Scientist: How does an antibody grip a surface where greasy side chains lie among charged ones and bare stretches of backbone? That is the problem posed by this site on a DUF3006 domain-containing protein from Rossellomorea.

The target sequence is: MNSGKYTVDQIENGIALLLWREEEEVRKELPVSMFPFKVKEGDIIKVINSGGELKFTQLKEETEAARKKADDLLNKLINKNK

The starting antibody Fv is: VH: EVQLVESGGGLVQPGGSLRLSCAASGFFIYLDVIHWVRQAPGKGLEWVASIMPSLDVTSYADSVKGRFTISADTSKNTAYLQMNSLRAEDTAVYYCARQEPDTSSDPGSFRFYWGQGTLVTVSS VL: DIQMTQSPSSLSASVGDRVTITCRASQSTNGPVAWYQQKPGKAPKLLIYSTSNLESGVPSRFSGSRSGTDFTLTISSLQPEDFATYYCQQEGILRLTFGQGTKVEIK

Predicted complex (target, then binder):
């Protein structure tokens, strides 16, 4: 698992699908309960892999920015189809 | 029932190799963390290596890096510890341990399950 | 590379005594701690996980707590079956750190 930023793409049956933000074809699965914090879809998580030792950090400001960007795009698509 | 059964221990000469197995039942190892922990005679517990198959991540204690390799075969629900270049100080009972996330508690809570251990003796 | 300092290394006690065992994590470490009981020839048995949560089937005389970097296992009234070695373990993902153990012996 590469260090870097991951998006929580989906959560199904307590399993999170993480997409590596550098290359989204890199996908990882782990139980949501493995995180030291609660996660939800759309969250951006920083992973530090130090020789196999993993540290997870929530990136709350980046998560909010990404959600705002997604909402703005959706609103543009809705208005285009009106 | 959750069970972990270690095997493959034995007597080996210094510089030799052994492969330990940890056969798991009652759960699937793909989403869990599996650890090897050893205990030398009369000594405490020492973490050796870990694997999480779903993340394709392994980690090792400094004392074994470059000599030991942890792996998993999810089709056989089994983890392995390949031990090369064995030294007398590697003599220990080797335990396999499962780290399961505890969904009934706060985030980052885990339960641990242990096998009965397998003895590795490195002696001339 | 030991990051958990467990004390005392041994203690003598009588049945009915209150027993306290301490693990000190490095000051940079804030993760939860597990406590194990181990009897000779047996694998470690989980007692406490996530610092203060009692494992299923473990008697209520066992409890865990934290103050800063100090983690404590308490046995409120020692029983004959409690004479064993106790270990603390700092829980990590893909790494574990154990204290050196505390042997609890009959006085």

Colleague: It has to cover the nonpolar parts while leaving the polar groups with partners. All the structures and binding changes we discuss are computational predictions, not observations. H: and L: mark the antibody's heavy and light chains, each numbered sequentially, and residues without a prefix are the target's.

At the start, CDR-H1 and CDR-H2 meet the strand running from Lys28 to Pro31. CDR-H3 lies along Met34 and the loop after it, and CDR-L3 reaches Leu54 and Phe56. Each trial is built on the best design so far and compared with it.

Scientist: Tell me what H:L31I does to affinity for the target.

Colleague: Leaves it about unchanged, by prediction. In CDR-H1, isoleucine rests against Ile15, Glu29 and Pro31 just as leucine does, so moving the branch seems to add nothing. Elsewhere, H:Pro101 loses touch with Met34. H:Leu31 stays.

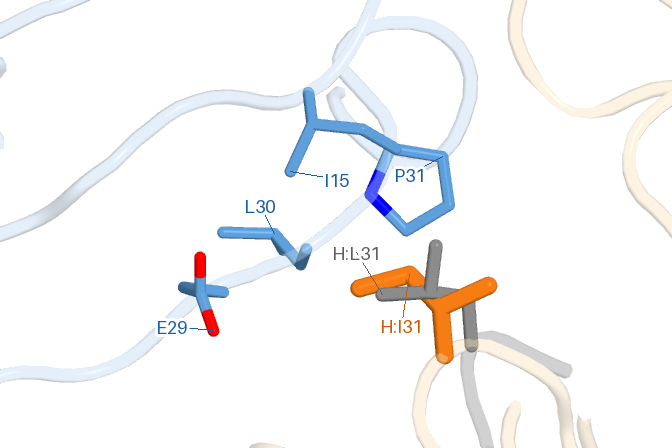
H:L31I beside Ile15, Glu29 and Pro31, with the old side chain in gray, the new one in orange and target residues in blue. Dashes in these pictures mark polar contacts in a single prediction; some don't hold up in repeat predictions, and the text doesn't count them.

Scientist: How would you classify H:P101F: enhancing, neutral or detrimental?

Colleague: Strongly enhancing, in the model. This CDR-H3 position meets Pro31 and Met34 both before and after, but the larger aromatic ring probably covers those nonpolar side chains more fully. Met34 also gains H:Leu55 as a neighbour and loses H:Phe110. The variant becomes the best design so far.

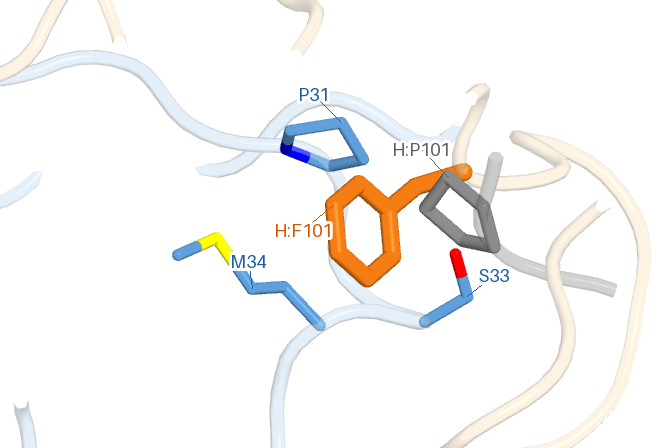
H:P101F with the target's Pro31, Ser33 and Met34.

Scientist: I'd welcome your opinion on whether L:L94F pushes affinity up or down.

Colleague: Neither direction, the prediction suggests. In CDR-L3, the leucine touches Leu54, while phenylalanine also reaches Met34 and Gly52. A backbone hydrogen bond appears between H:Asp56 and Met1 too. The contacts don't explain why that extra reach brings no benefit, and the change is dropped.

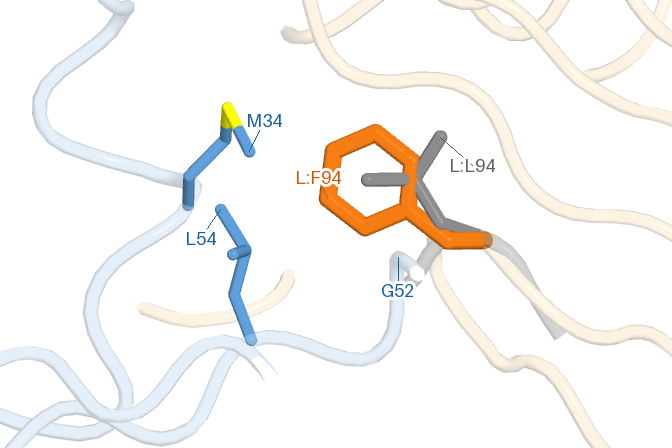
L:L94F with the target's Met34, Gly52 and Leu54.

Scientist: Suppose H:D102P, H:S105D, H:D106I and L:I93L are introduced together. What happens to binding?

Colleague: It is predicted to improve. L:Leu93 keeps the isoleucine's contacts with Met34 and Phe56, and adds both side-chain contact and a backbone hydrogen bond with Leu54. In CDR-H3, H:Pro102 preserves the backbone bond to Ser33 and may stiffen the loop. H:Asp105 grazes Val32 and Lys38, where serine had no lasting partner. H:Ile106 brushes Ser33 as the aspartate did, but no longer Lys38, and H:Ser109 gains a backbone bond to Ser33. No single change can take the credit, and all four carry forward.

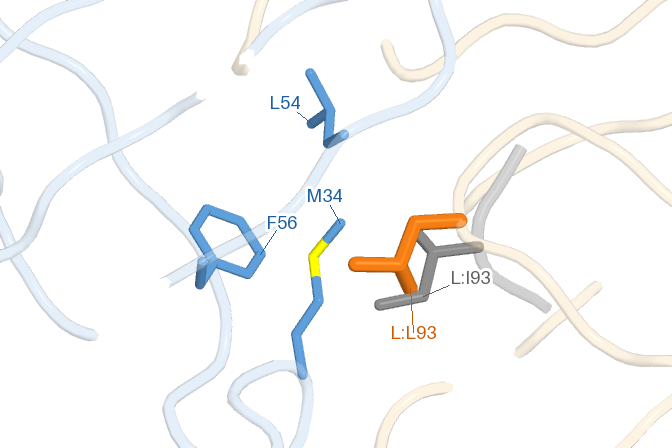
L:I93L with the target's Met34, Leu54 and Phe56.

Scientist: Is complex formation favoured or disfavoured by combining H:L31V, H:F101N, H:S104G and L:L93I?

Colleague: Heavily disfavoured, as computed. The variant has no reliable placement on the target, so I can only describe what is put at risk. Valine shortens the side chain against Ile15, Glu29 and Pro31. Asparagine replaces the ring over Pro31 and Met34 with a small polar group. Glycine may loosen the loop near Val32 and Ser33, and isoleucine reverses the change beside Leu54. Losing the ring is a plausible cause, but this trial can't isolate it. None is kept.

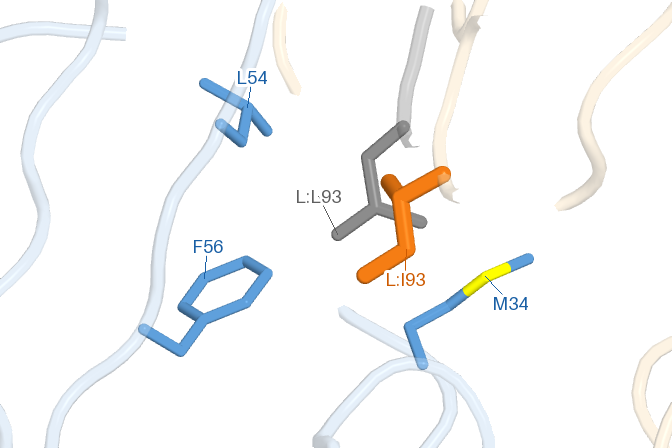
L:L93I with the target's Met34, Leu54 and Phe56.

Scientist: Up, down or flat: how does L:L94I affect binding?

Colleague: Up, in the prediction. Leucine touches only Leu54, whereas isoleucine lies along Gly52, Glu53 and Leu54 and bonds to Glu53 through its backbone. L:Leu93 also gains a backbone bond to Glu53, H:Ser59 bonds to the backbone of Gly51, and H:Asp56 pairs with the backbone of Met1. The bond from H:Ser109 to Ser33 is lost.

Isoleucine branches close to the main chain and favours an extended conformation, which may align CDR-L3 with this strand. Since phenylalanine gave no gain, shape seems to matter more than bulk. This is now the best design so far.

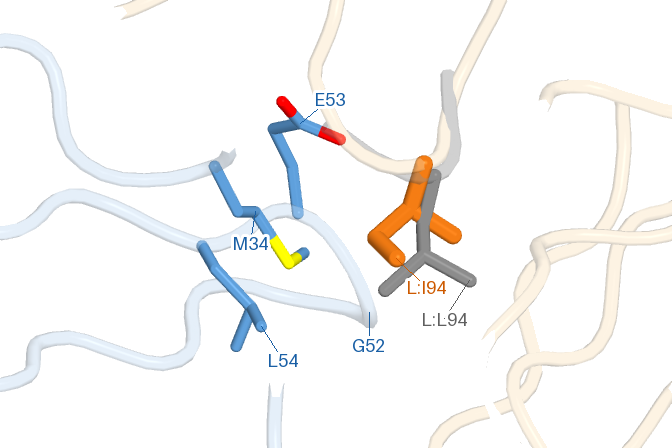
L:L94I with the target's Met34, Gly52, Glu53 and Leu54.

Scientist: What does H:S104T do to affinity?

Colleague: The model leaves it much as it is. Serine and threonine both only skim Val32 and Ser33 from CDR-H3, so the added methyl apparently has little to bury. H:Ser104 stays.

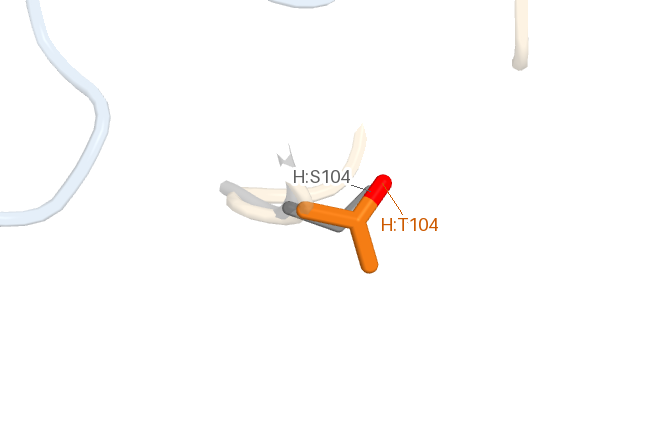
H:S104T, with no target residue close enough to be drawn.

Scientist: Is H:L55K enhancing, neutral or detrimental?

Colleague: Severely detrimental, by prediction. This CDR-H2 leucine nestles among Met1, Lys28, Leu30 and Met34, and shares a backbone hydrogen bond with Met1. With lysine, the model finds no convincing way to dock the antibody. A positive charge in a largely greasy hollow, next to Lys28, is probably costly. We keep the leucine.

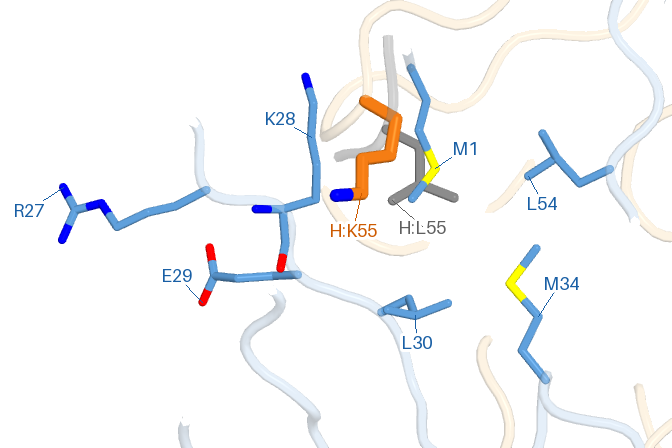
H:L55K laid onto the earlier design's pose, with target residues including Met1, Lys28, Leu30 and Met34.

Scientist: In your opinion, does L:R95I push affinity up or down?

Colleague: Neither way, it seems from the prediction. Both residues lean against Glu53 and hydrogen-bond to it through their backbone. An arginine beside a glutamate suggests a salt bridge, but none is modelled, which may be why the charge is dispensable. L:Arg95 remains in CDR-L3.

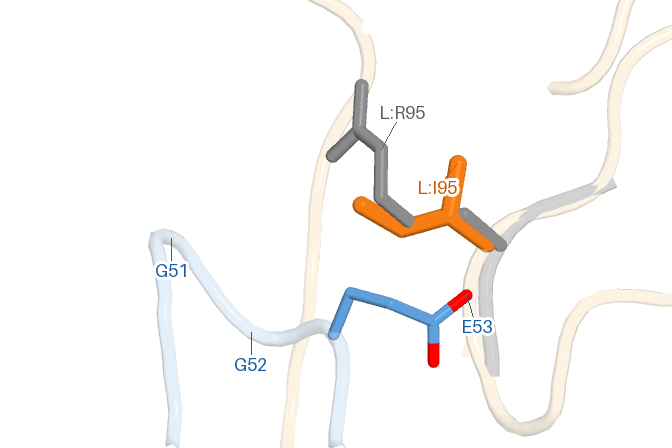
L:R95I with the target's Gly51, Gly52 and Glu53.

Scientist: Suppose we combine H:S54Y, H:T103Q, L:G92Y and L:L93I. What happens then?

Colleague: Binding is expected to weaken a great deal. There are new contacts: H:Gln103 reaches Ile15, where threonine only grazed Asn13 and Gly14, and L:Tyr92 meets Lys55, where glycine brushed Glu53. H:Tyr54 retains the serine's bond to the backbone of Glu29, and H:Ser59 gains one to the backbone of Gly52.

But L:Ile93, though still against Met34, Leu54 and Phe56, lacks the backbone bond to Glu53. H:Tyr30 loses its hydrogen bond to Glu29, and H:Leu31 parts from Ile15 and Glu29. Added bulk may be prising CDR-H1 away, though I can't assign that to one change. The set is discarded.

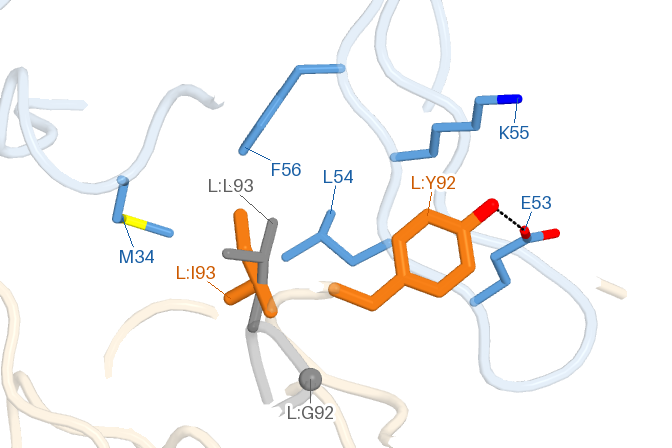
L:L93I and L:G92Y with the target's Met34, Glu53, Leu54, Lys55 and Phe56.

Scientist: Do H:L31F, H:P102S, H:G108T and L:L93K together favour or disfavour the complex?

Colleague: They strongly disfavour it in the model. H:Phe31 keeps the leucine's partners, and H:Ser102 keeps the backbone bond to Ser33. L:Lys93, however, gives up Met34, Leu54, Phe56 and its hydrogen bond, and merely lies against Glu53. H:Gly108 had paired its backbone with those of Ser33 and Phe35, while threonine bonds only to Ser33. H:Pro107 comes off Pro36 and Phe37, and H:Tyr30 loses Glu29.

A charge on the hydrophobic patch and a side chain in a close-fitting stretch of CDR-H3 are both plausible causes, but their effects can't be separated. Nothing carries forward.

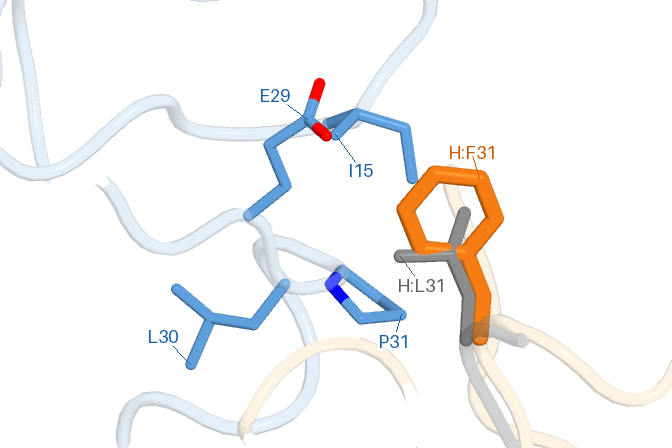
H:L31F with the target's Ile15, Glu29, Leu30 and Pro31.

Scientist: Up, down or flat for H:S59H?

Colleague: Far down, as predicted. This CDR-H2 serine sits against Gly52 and hydrogen-bonds to the backbone of Gly51, and the histidine variant has no dependable bound arrangement. A glycine-rich loop allows a very close approach, which probably leaves no room for a ring. The serine stays.

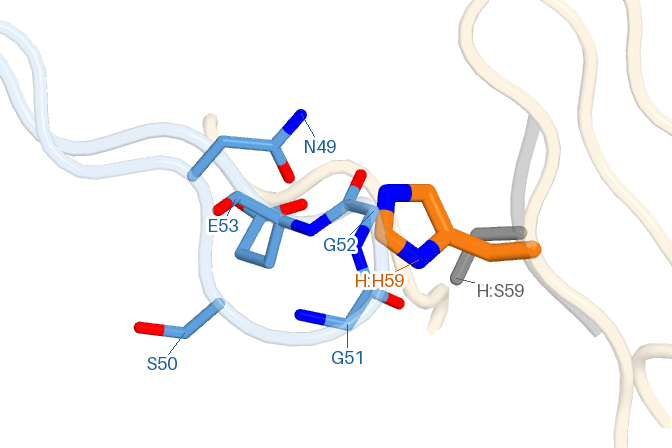
H:S59H laid onto the earlier design's pose, with the target's Asn49 through Glu53.

Scientist: Tell me what L:N30D does to affinity.

Colleague: Next to nothing is predicted. Neither residue at this CDR-L1 position has a persistent contact with the target, so the new charge presumably faces solvent. It isn't adopted.

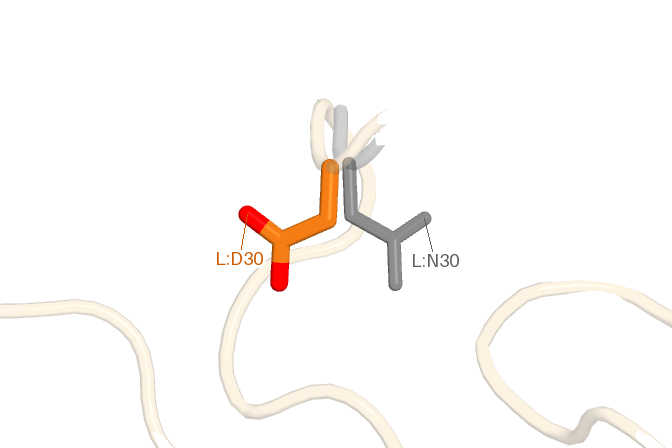
L:N30D, with no target residue near enough to be drawn.

Scientist: How would you classify H:T103Q on its own?

Colleague: Neutral, in the model. The longer glutamine again trades faint contact with Asn13 and Gly14 for a place against Ile15, without any clear benefit. That suggests the earlier large loss involved the accompanying changes. H:Thr103 stays.

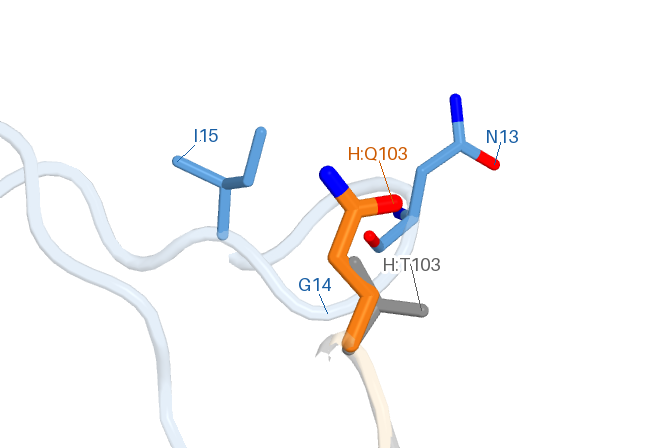
H:T103Q with the target's Asn13, Gly14 and Ile15.

Scientist: Would you say H:S54K pushes affinity up or down?

Colleague: Sharply down, by prediction. The serine in CDR-H2 hydrogen-bonds to the backbone of Glu29, and with lysine no trustworthy complex emerges. A nearby glutamate might seem to invite a positive charge, but the partner here is its main chain, and Lys28 is adjacent. A short hydroxyl side chain probably fits best. The poor showing of the set containing tyrosine here agrees with that without proving it. We keep the serine.

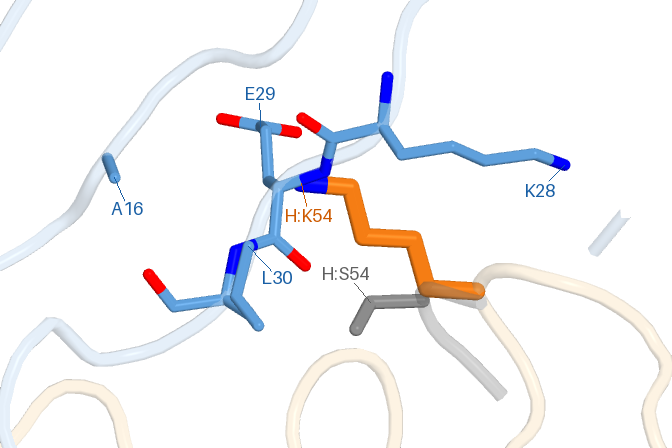
H:S54K laid onto the earlier design's pose, with the target's Ala16, Lys28, Glu29 and Leu30.

Scientist: And if H:V57S is introduced, what happens to binding?

Colleague: It is expected to weaken greatly. Valine fits between Met1, Gly52 and Leu54, and serine exchanges that packing for a hydrogen bond to the backbone of Met1. The antibody shifts on the target: H:Leu55 leaves Met34, and L:Ile94 loses both Gly52 and its bond to Glu53. This CDR-H2 valine seems to support the seating of both chains, so it stays.

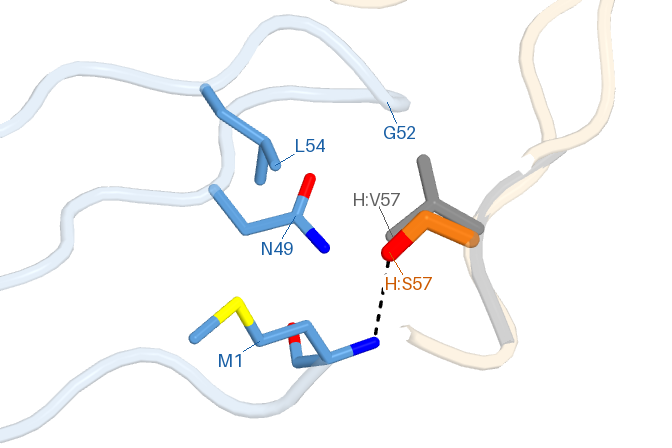
H:V57S with the target's Met1, Asn49, Gly52 and Leu54.

Scientist: Which design comes out best overall?

Colleague: The one carrying H:P101F, H:D102P, H:S105D, H:D106I, L:I93L and L:L94I. It is predicted to bind far better than the start, with a confidently modelled interface in which H:Asp105 forms a salt bridge with Lys38.

Its sequence is: VH: EVQLVESGGGLVQPGGSLRLSCAASGFFIYLDVIHWVRQAPGKGLEWVASIMPSLDVTSYADSVKGRFTISADTSKNTAYLQMNSLRAEDTAVYYCARQEFPTSDIPGSFRFYWGQGTLVTVSS VL: DIQMTQSPSSLSASVGDRVTITCRASQSTNGPVAWYQQKPGKAPKLLIYSTSNLESGVPSRFSGSRSGTDFTLTISSLQPEDFATYYCQQEGLIRLTFGQGTKVEIK

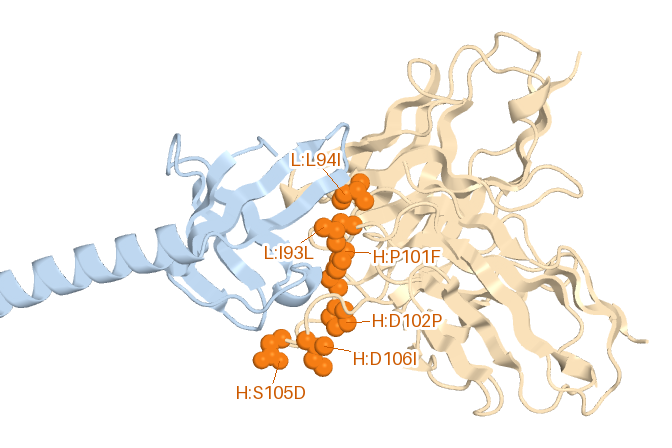
The whole final complex, with the target in pale blue, the binder in pale orange and the side chains that differ from the start as orange spheres.

Scientist: So what does this target want from a binder?

Colleague: The predictions favour nonpolar cover around Met34 and Leu54. That means an aromatic ring at H:101 over Pro31 and Met34, leucine at H:55, valine at H:57 and isoleucine at L:94. Leucine at L:93 belongs with them, though it was never tested alone, and either leucine or isoleucine serves at H:31.

Where the target offers its backbone, they favour small residues: serine at H:54 for Glu29, serine at H:59 for Gly51 and, less certainly, glycine at H:108 for Ser33 and Phe35. The best design also retains H:Tyr30 bonded to Glu29 and H:Pro107 against Pro36, Phe37 and Lys38.

They argue against charged or polar side chains in the greasy centre, and against bulk at those close backbone contacts. The changes tried singly at H:103, H:104, L:30 and L:95 make little predicted difference, and touching more of the target is not in itself enough.